# Nanobody variants against a Brassicaceae MATH domain-containing protein

Target, a MATH domain-containing protein from Brassicaceae (possibly a single domain): MGLEFRAKNQHLRTACMNVLLSLIETLCQSPQELSEEDLVEADNALAYMKDAGFKVDWLKKKLEEVK

Starting nanobody (both chains numbered sequentially): DVQLVESGGGLVQAGGSLRVSCAASGRTDSTYAMGWFRQAPGKEREFVAAIRWRSGSTYYADSVKGRFTISRDSAKNTVYLQMNSLKPEDTAVYYCAATSRGGFFSLLLGENANYWGQGTQVTVSS

Folding the sequences together gives this model.
């Protein structure tokens, strides 16, 4: 495995954690502050994370409840 | 349009510190978040740090956590990156980035931003 492969995996893991933390912060604080644009972007980000192998079904459920 | 101007880059020895700044001007009322990316020669541009403008929440790449701190001055529409404990692998052109609400997750994923500065060179010598 080359250095670029490991670095790419590291960046992906960290990037997904940052998105996850941002979503959790927003949902815990004030879900009604989420605009329609925010909800679309959240759905896109969750789909990306799911394709990358993250278990995000619990968070998708929470997001659907806000809609 | 938003214009972004970086400053503060330079040469610093390993273990040293440096602070870069990015001033935003133009139509800044739509700015949801600002951040920093970097690109070393022969490498892809990578995410470094971001800050949500209203909440002040901060996000970091794993490679810089604990060493870099992003902050903002809302009155000046300026974002800062304080870089401590610098290593030779931190050598890169550092780009300021800004995004609207719709682009925030793309910025955090390291994929893109709506607006970019011209970059400032940071060189860390052994």
């Amino acid at each position: 495995m080359g250095l670029e492969f490991r670095a790419k995996n590291q960046h992906l893991r960290t990037a997904c954690m940052n998105v996850l933390l941002s979503l959790i912060e927003t949902l815990c604080q004030s879900p009604q502050e989420l605009s329609e644009e925010d909800l679309v972007e959240a759905d896109n980000a969750l789909a990306y994370m799911k394709d990358a192998g993250f278990k995000v079904d619990w968070l998708k459920k929470k997001l659907e409840e806000v809609k | 349009d938003v214009q972004l101007v970086e400053s503060g880059g330079g040469l610093v020895q390993a273990g040293g510190s440096l602070r870069v700044s990015c001033a935003a001007s133009g139509r800044t009322d739509s700015t949801y978040a600002m951040g920093w990316f970097r690109q070393a020669p022969g490498k892809e541009r990578e995410f470094v740090a971001a800050i949500r403008w209203r909440s002040g929440s901060t996000y970091y790449a794993d490679s810089v956590k604990g060493r870099f701190t992003i902050s903002r001055d809302s009155a000046k529409n300026t974002v800062y990156l304080q870089m401590n404990s610098l290593k030779p692998e931190d050598t890169a052109v550092y780009y300021c980035a800004a995004t609207s609400r719709g682009g925030f997750f793309s910025l955090l994923l390291g994929e893109n931003a709506n607006y970019w500065g011209q970059g400032t060179q940071v060189t860390v010598s052994s």

All structures and binding effects are computed estimates that only experiments could confirm.

## Ser57→Asn, Ser100→Gly and Glu111→Pro

In the binder, CDR2 Ser57 hydrogen-bonded to target Glu25. In CDR3, Ser100 had no steady contact and Glu111 grazed target Tyr48. Once these changes were made, the predicted interaction was about as strong as before, and the starting design remained the incumbent. Asn57 kept the hydrogen bond, suggesting that either polar side chain could serve, while Gly100 and Pro111 made no steady contact.

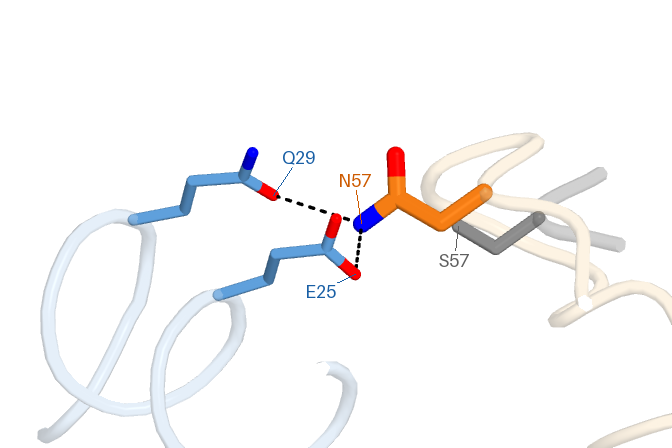
Ser57→Asn beside target Glu25 and Gln29, with the old side chain gray, the new one orange and target residues blue. Each close-up shows one of several predicted models, with close polar atoms joined by dashes; the discussion ignores those that don't recur across predictions.

## Tyr59→Trp and Gly102→Met

CDR2 Tyr59 lay against target Asn18 and Ser22 and hydrogen-bonded to Glu25, while CDR3 Gly102 brushed target Glu37 and Glu41. Given these changes, the model expected diminished binding, and the incumbent stayed. The candidate could not be placed reliably. Tryptophan lacks tyrosine's hydroxyl and methionine adds bulk, so either might have disturbed the fit.

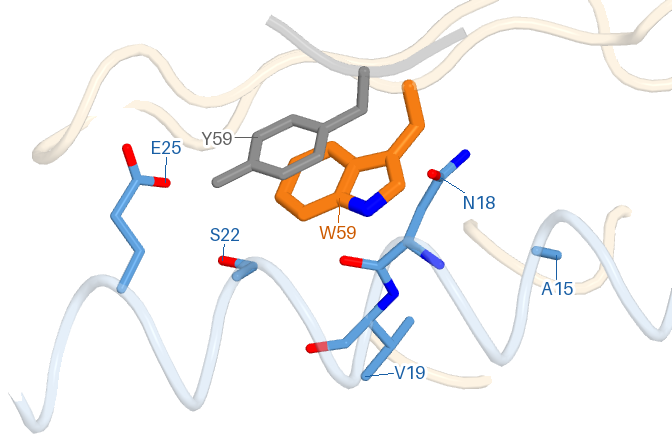
Tyr59→Trp near target Asn18, Ser22 and Glu25.

## Arg101→His and Phe105→Leu

In CDR3, Arg101 formed a salt bridge with target Asp38, and Phe105 rested on target Val19, Leu23, Glu41, Ala42 and Ala45. Following these changes, the binder was predicted to bind far more tightly and became the incumbent. His101 met target Glu37 and Val40, Leu105 met target Val19, Asn44 and Tyr48, and binder Tyr32 gained a hydrogen bond to target Asp38. The smaller side chains may have let the loop settle better against the helices, although their contributions were not separated.

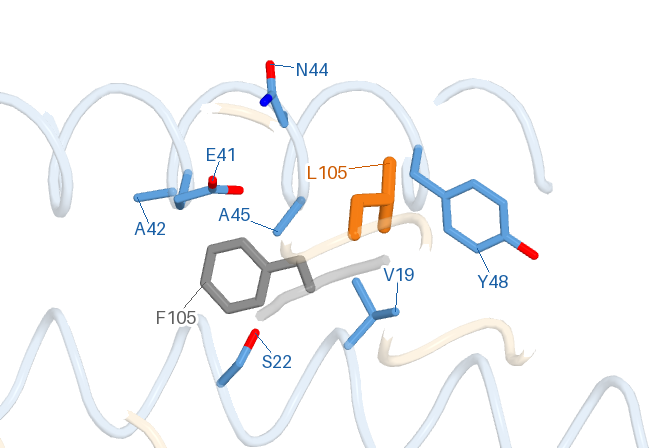
Phe105→Leu among target Val19, Glu41, Asn44 and Tyr48.

## Tyr59→Leu, Ser100→Asn and Leu108→Arg

Tyr59 now contacted target Asn18, Leu21, Ser22 and Glu25. Ser100 skimmed target Glu41, and CDR3 Leu108 leaned on target Val19. With these changes, predicted binding weakened greatly, and the candidate was discarded. No dependable binding mode emerged. Plausible costs included losing the tyrosine's hydrogen bond and placing a charge against hydrophobic Val19.

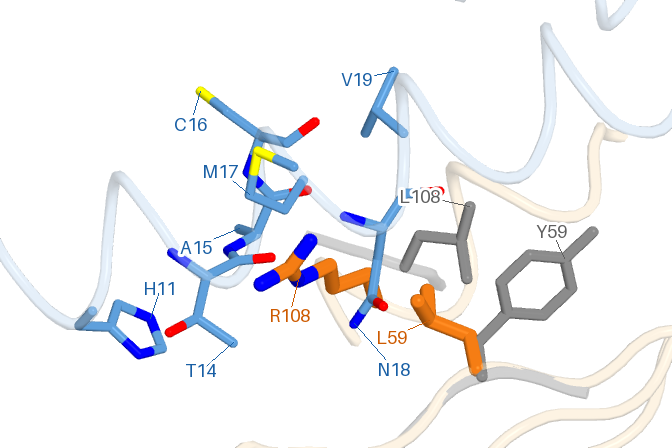
Tyr59→Leu and Leu108→Arg laid onto the incumbent's pose, near target Ala15, Asn18 and Val19.

## Arg54→Gln, Ser100→Asp and Leu105→Phe

CDR2 Arg54 bonded to the backbone of target Glu33 and paired with Asp38. Ser100 lay at the edge of target Glu41, and Leu105 contacted target Val19, Asn44 and Tyr48. Bearing these substitutions, the binder was predicted to bind much less strongly and was rejected. The pose shifted: Phe105 returned to roughly its original site, Gln54 and Asp100 had no steady partners, and Tyr32 lost target Glu37 and Asp38. Removing a positive charge and adding a negative one probably suited this acidic surface poorly, though the phenylalanine may also have contributed.

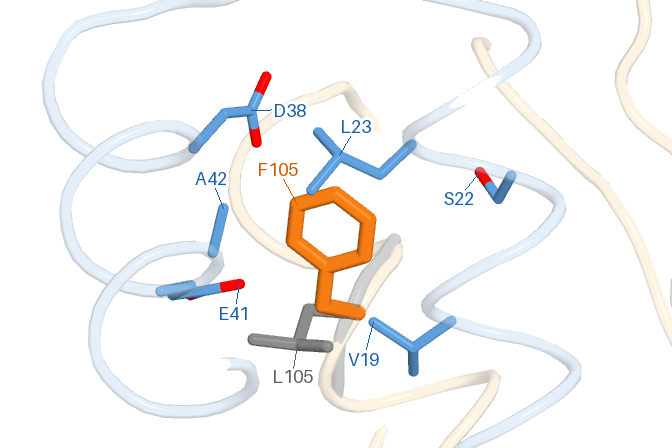
Leu105→Phe near target Val19, Leu23, Glu41 and Ala42, with the old binder laid onto the new pose.

## Tyr59→Gln and Phe104→Leu

Tyr59 spanned the target helix from Asn18 to Glu25. CDR3 Phe104 lay against target Glu41 and bonded to it through the backbone. Once both were replaced, the predicted interaction was severely undermined, and the incumbent stood. The modelled placement was uncertain. Glutamine can hydrogen-bond and leucine is hydrophobic, but neither offers a flat ring, which may have mattered at either site.

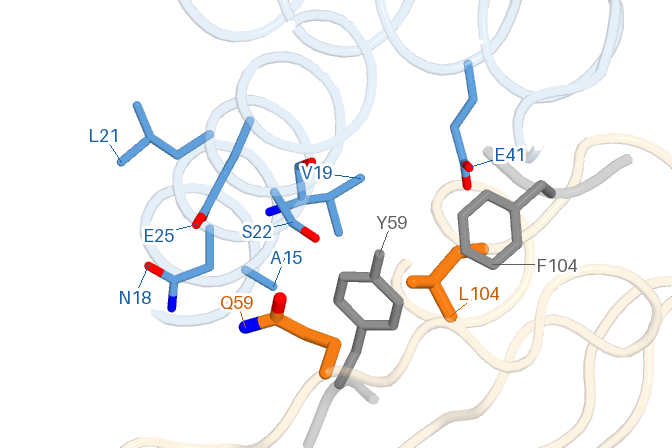
Tyr59→Gln and Phe104→Leu with target Asn18, Ser22, Glu25 and Glu41.

## Tyr32→Arg, Arg52→Asn and Tyr59→Leu

CDR1 Tyr32 contacted target Glu37, Asp38 and Glu41. CDR2 Arg52 hydrogen-bonded to target Thr26 and the Ser22 backbone and paired with Asp38, while Tyr59 held target Glu25. Given these changes, the model expected sharply diminished binding, so none was kept. It found no convincing pose. Asparagine lacks arginine's reach and charge, and a new arginine in CDR1 apparently could not offset the combined losses.

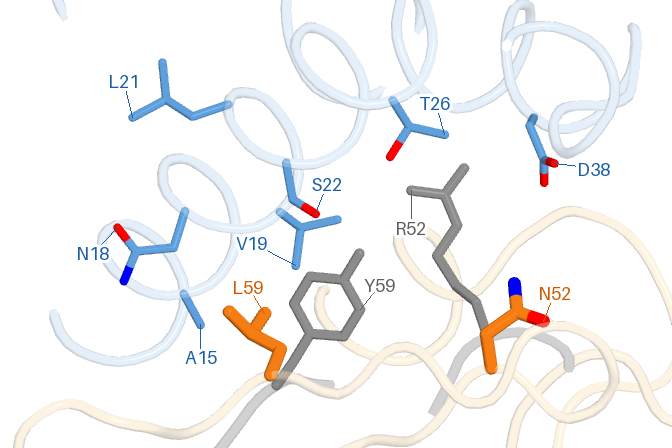
Tyr59→Leu and Arg52→Asn near target Asn18, Ser22, Thr26 and Asp38.

## Leu105→Gly

Leu105 sat against target Val19, Asn44 and Tyr48. Following this change, the binder was expected to bind far less tightly, and leucine was retained. The candidate had no reliable pose. This lone change showed that the position mattered, probably because glycine both removed hydrophobic packing and loosened the loop.

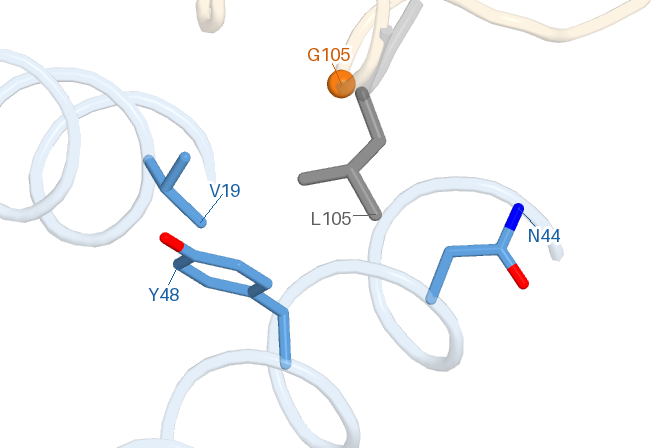
Leu105→Gly laid onto the incumbent's pose, facing target Val19, Asn44 and Tyr48.

## Phe104→Gly and Leu105→Ile

Phe104 engaged target Glu41, and neighboring Leu105 reached target Val19, Asn44 and Tyr48. With these changes, computed binding weakened steeply, leaving the incumbent in place. The complex could not be modelled with confidence. Isoleucine branches closer to the backbone than leucine and may have fitted poorly, but losing the Phe104 ring could equally explain the result.

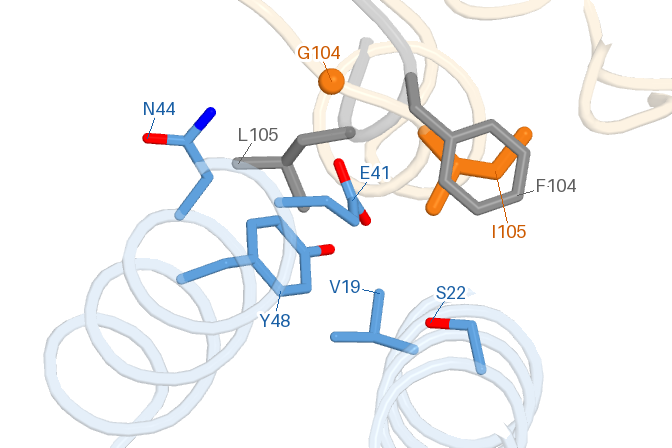
Leu105→Ile and Phe104→Gly near target Val19, Glu41, Asn44 and Tyr48.

## Thr31→Ile

CDR1 Thr31 had no steady contact with the target. Bearing this substitution, the binder was predicted to bind much more strongly and became the incumbent. Ile31 made no steady contact either. Elsewhere, Arg52 gained a salt bridge to target Glu33, and His101 met target Ser35 and hydrogen-bonded to Asp38, while Tyr32 lost target Glu37 and Asp38. The effect was presumably indirect, perhaps through loop positioning; the contacts did not reveal how it arose.

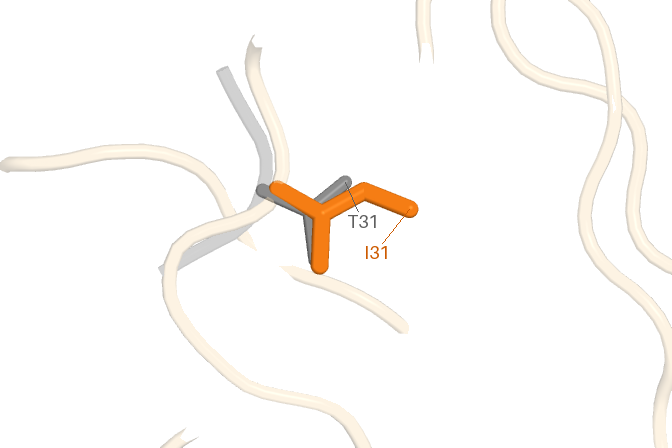
Thr31→Ile with the old binder laid onto the new pose and no target residue close enough to draw.

## Gly103→Asn, Ser106→Lys and Leu109→Phe

In CDR3, Gly103 and Ser106 made backbone hydrogen bonds to target Glu41, and Leu109 touched target Ala15 and Val19. Once these changes were made, the predicted interaction was strengthened, and the candidate became the incumbent. Both backbone bonds survived, Lys106 added a salt bridge to Glu41, and Phe109 spread across target Cys16, Val19, Ala45, Tyr48 and Met49. Charge pairing and fuller hydrophobic coverage could each have helped, apparently outweighing a lost hydrogen bond between binder Asp62 and target Gln10.

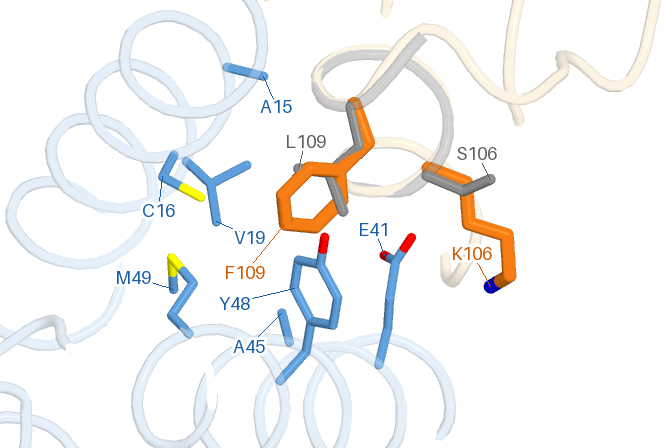
Leu109→Phe and Ser106→Lys with target Cys16, Val19, Glu41, Tyr48 and Met49.

## Leu105→Pro

Leu105 now contacted target Val19, Leu23 and Glu41, with a backbone hydrogen bond to the last. Given this change, the model expected greatly diminished binding, and the incumbent was kept. Pro105 lay against target Asn44, Ala45 and Tyr48 instead, while Arg52 lost target Glu33 and His101 lost target Ser35 and its Asp38 bond. Proline has no backbone NH to donate and restricts loop shape, which probably disrupted the arrangement around Glu41.

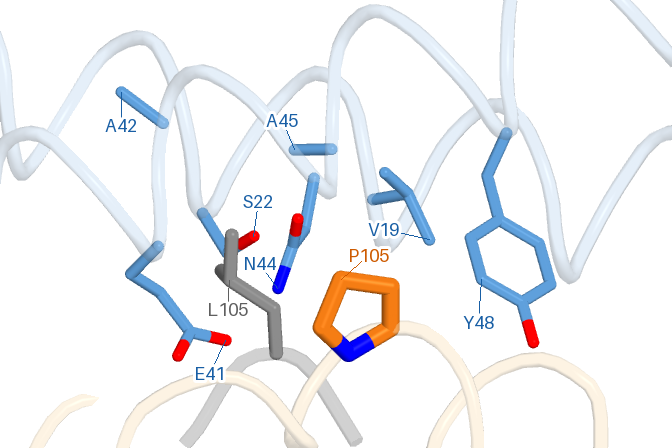
Leu105→Pro near target Val19, Glu41, Asn44, Ala45 and Tyr48.

## Arg54→Gln, Tyr59→His and Lys106→Gly

Arg54 now only grazed target Glu33, Tyr59 still bonded to target Glu25, and Lys106 paired with target Glu41. Following these changes, the binder was predicted to bind far less tightly and was set aside. No trustworthy pose was found. Glycine could not form the salt bridge, and histidine, although aromatic, may have been too short to replace tyrosine.

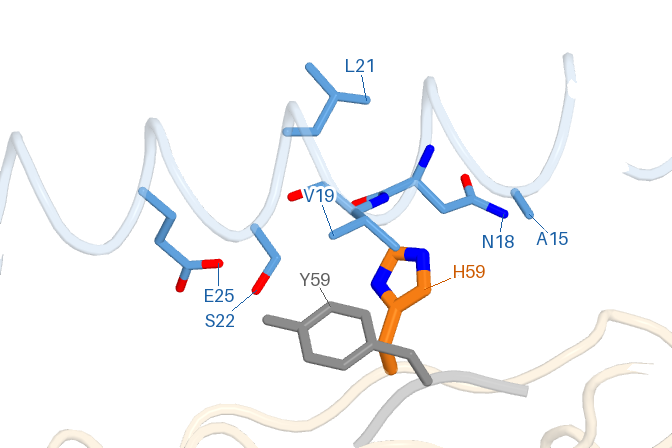
Tyr59→His beside target Asn18, Leu21, Ser22 and Glu25.

## Tyr59→Ser, Gly102→Leu and Phe109→Ile

Tyr59 lay along target Asn18, Leu21 and Ser22, the Gly102 backbone bonded to target Asp38, and Phe109 covered the patch around target Val19 and Tyr48. With these changes, modelled binding weakened drastically, and the incumbent remained. The binder's placement was unresolved. Serine and isoleucine probably covered less surface than the rings they replaced, while leucine may have crowded the loop near Asp38.

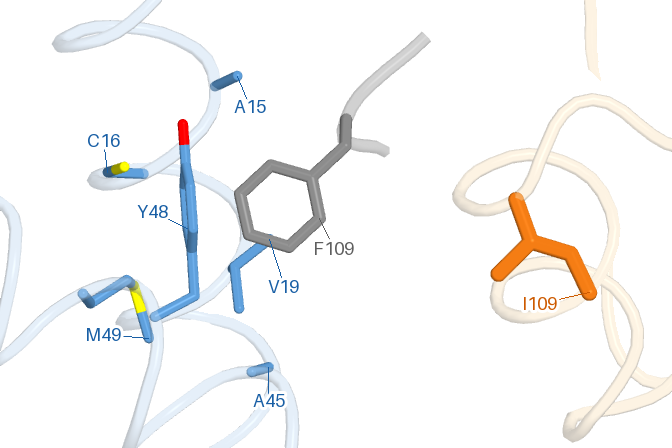
Phe109→Ile laid onto the incumbent's pose, near target Cys16, Val19, Tyr48 and Met49.

## Arg52→His and Gly102→Pro

Arg52 formed salt bridges with target Glu25 and Glu33, and Gly102 bonded through its backbone to target Asp38. Bearing these substitutions, the binder was expected to bind much less strongly and was not adopted. Its pose was too uncertain to interpret. Shorter, mostly neutral histidine was unlikely to bridge the glutamates, and proline could not donate a backbone hydrogen bond.

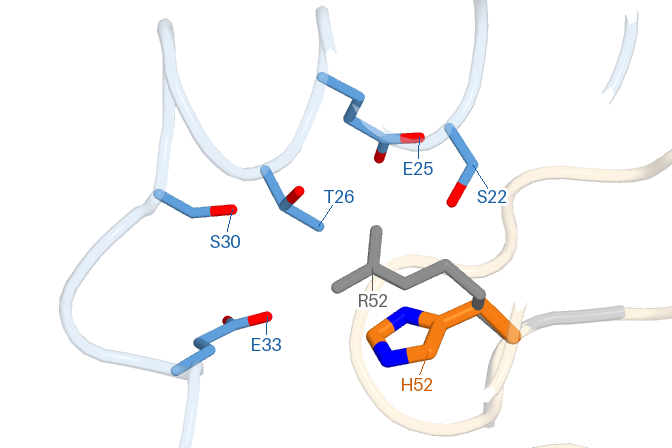
Arg52→His laid onto the incumbent's pose, near target Glu25, Thr26 and Glu33.

## Arg54→Leu and Ser57→Gly

Arg54 brushed target Glu33, and Ser57 hydrogen-bonded to target Glu25. Once these changes were made, the predicted interaction was roughly preserved, and the incumbent stayed. Leu54 and Gly57 only skimmed their respective glutamates, while Tyr32 gained contact with target Glu33. Both positions appeared peripheral in this pose, with the Ser57 hydrogen bond dispensable.

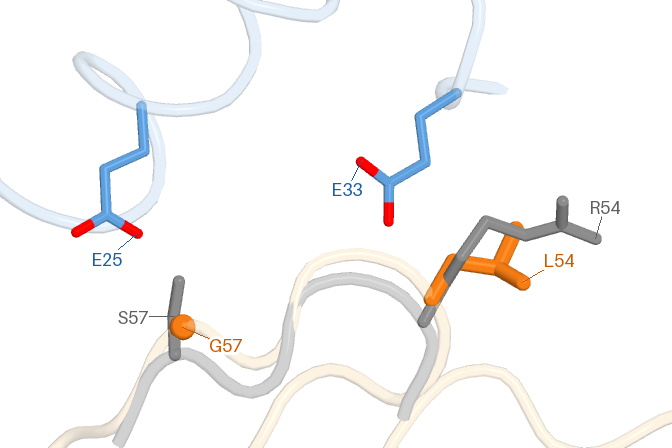
Ser57→Gly and Arg54→Leu beside target Glu25 and Glu33.

## Final design and target preferences

The best design carried Thr31→Ile, Arg101→His, Gly103→Asn, Phe105→Leu, Ser106→Lys and Leu109→Phe. It had a confidently modelled interface and was predicted to bind far better than the starting nanobody.

Final sequence: DVQLVESGGGLVQAGGSLRVSCAASGRTDSIYAMGWFRQAPGKEREFVAAIRWRSGSTYYADSVKGRFTISRDSAKNTVYLQMNSLKPEDTAVYYCAATSHGNFLKLLFGENANYWGQGTQVTVSS

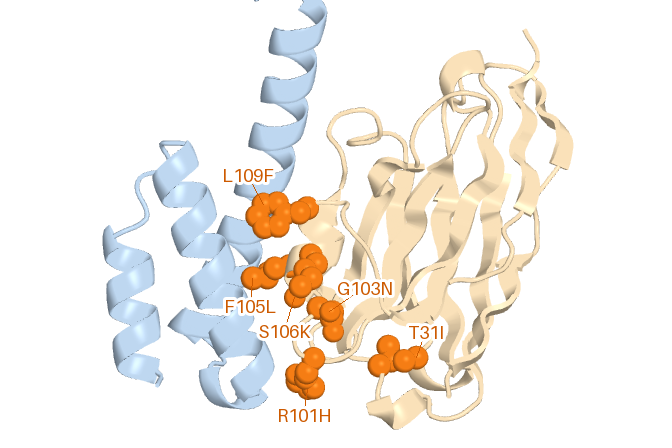
The final complex, with the target pale blue, the binder pale orange and side chains that differ from the start as orange spheres.

The predictions favored hydrophobic CDR3 side chains on the target's helical patch: Leu105 against Val19 and Leu23, Leu108 beside Val19, and Phe109 extending to Tyr48 and Met49. At the target's acidic residues they favored hydrogen-bond donors and positive charge, with binder Arg52 between Glu25 and Glu33, His101 at Asp38 and Lys106 at Glu41. The backbone of binder residues 102–106 also bonded to target Asp38 and Glu41. Binder Tyr59 supplied a ring and a hydroxyl along the target helix from Asn18 to Glu25, and Ile31 helped without steady contact. Binder positions 54 and 57 appeared more permissive in the final pose.

The predictions argued most directly against glycine or proline at binder position 105. They also disfavored every candidate that replaced Arg52, Tyr59, Gly102 or Phe104, although those changes always came with others, leaving their individual costs uncertain.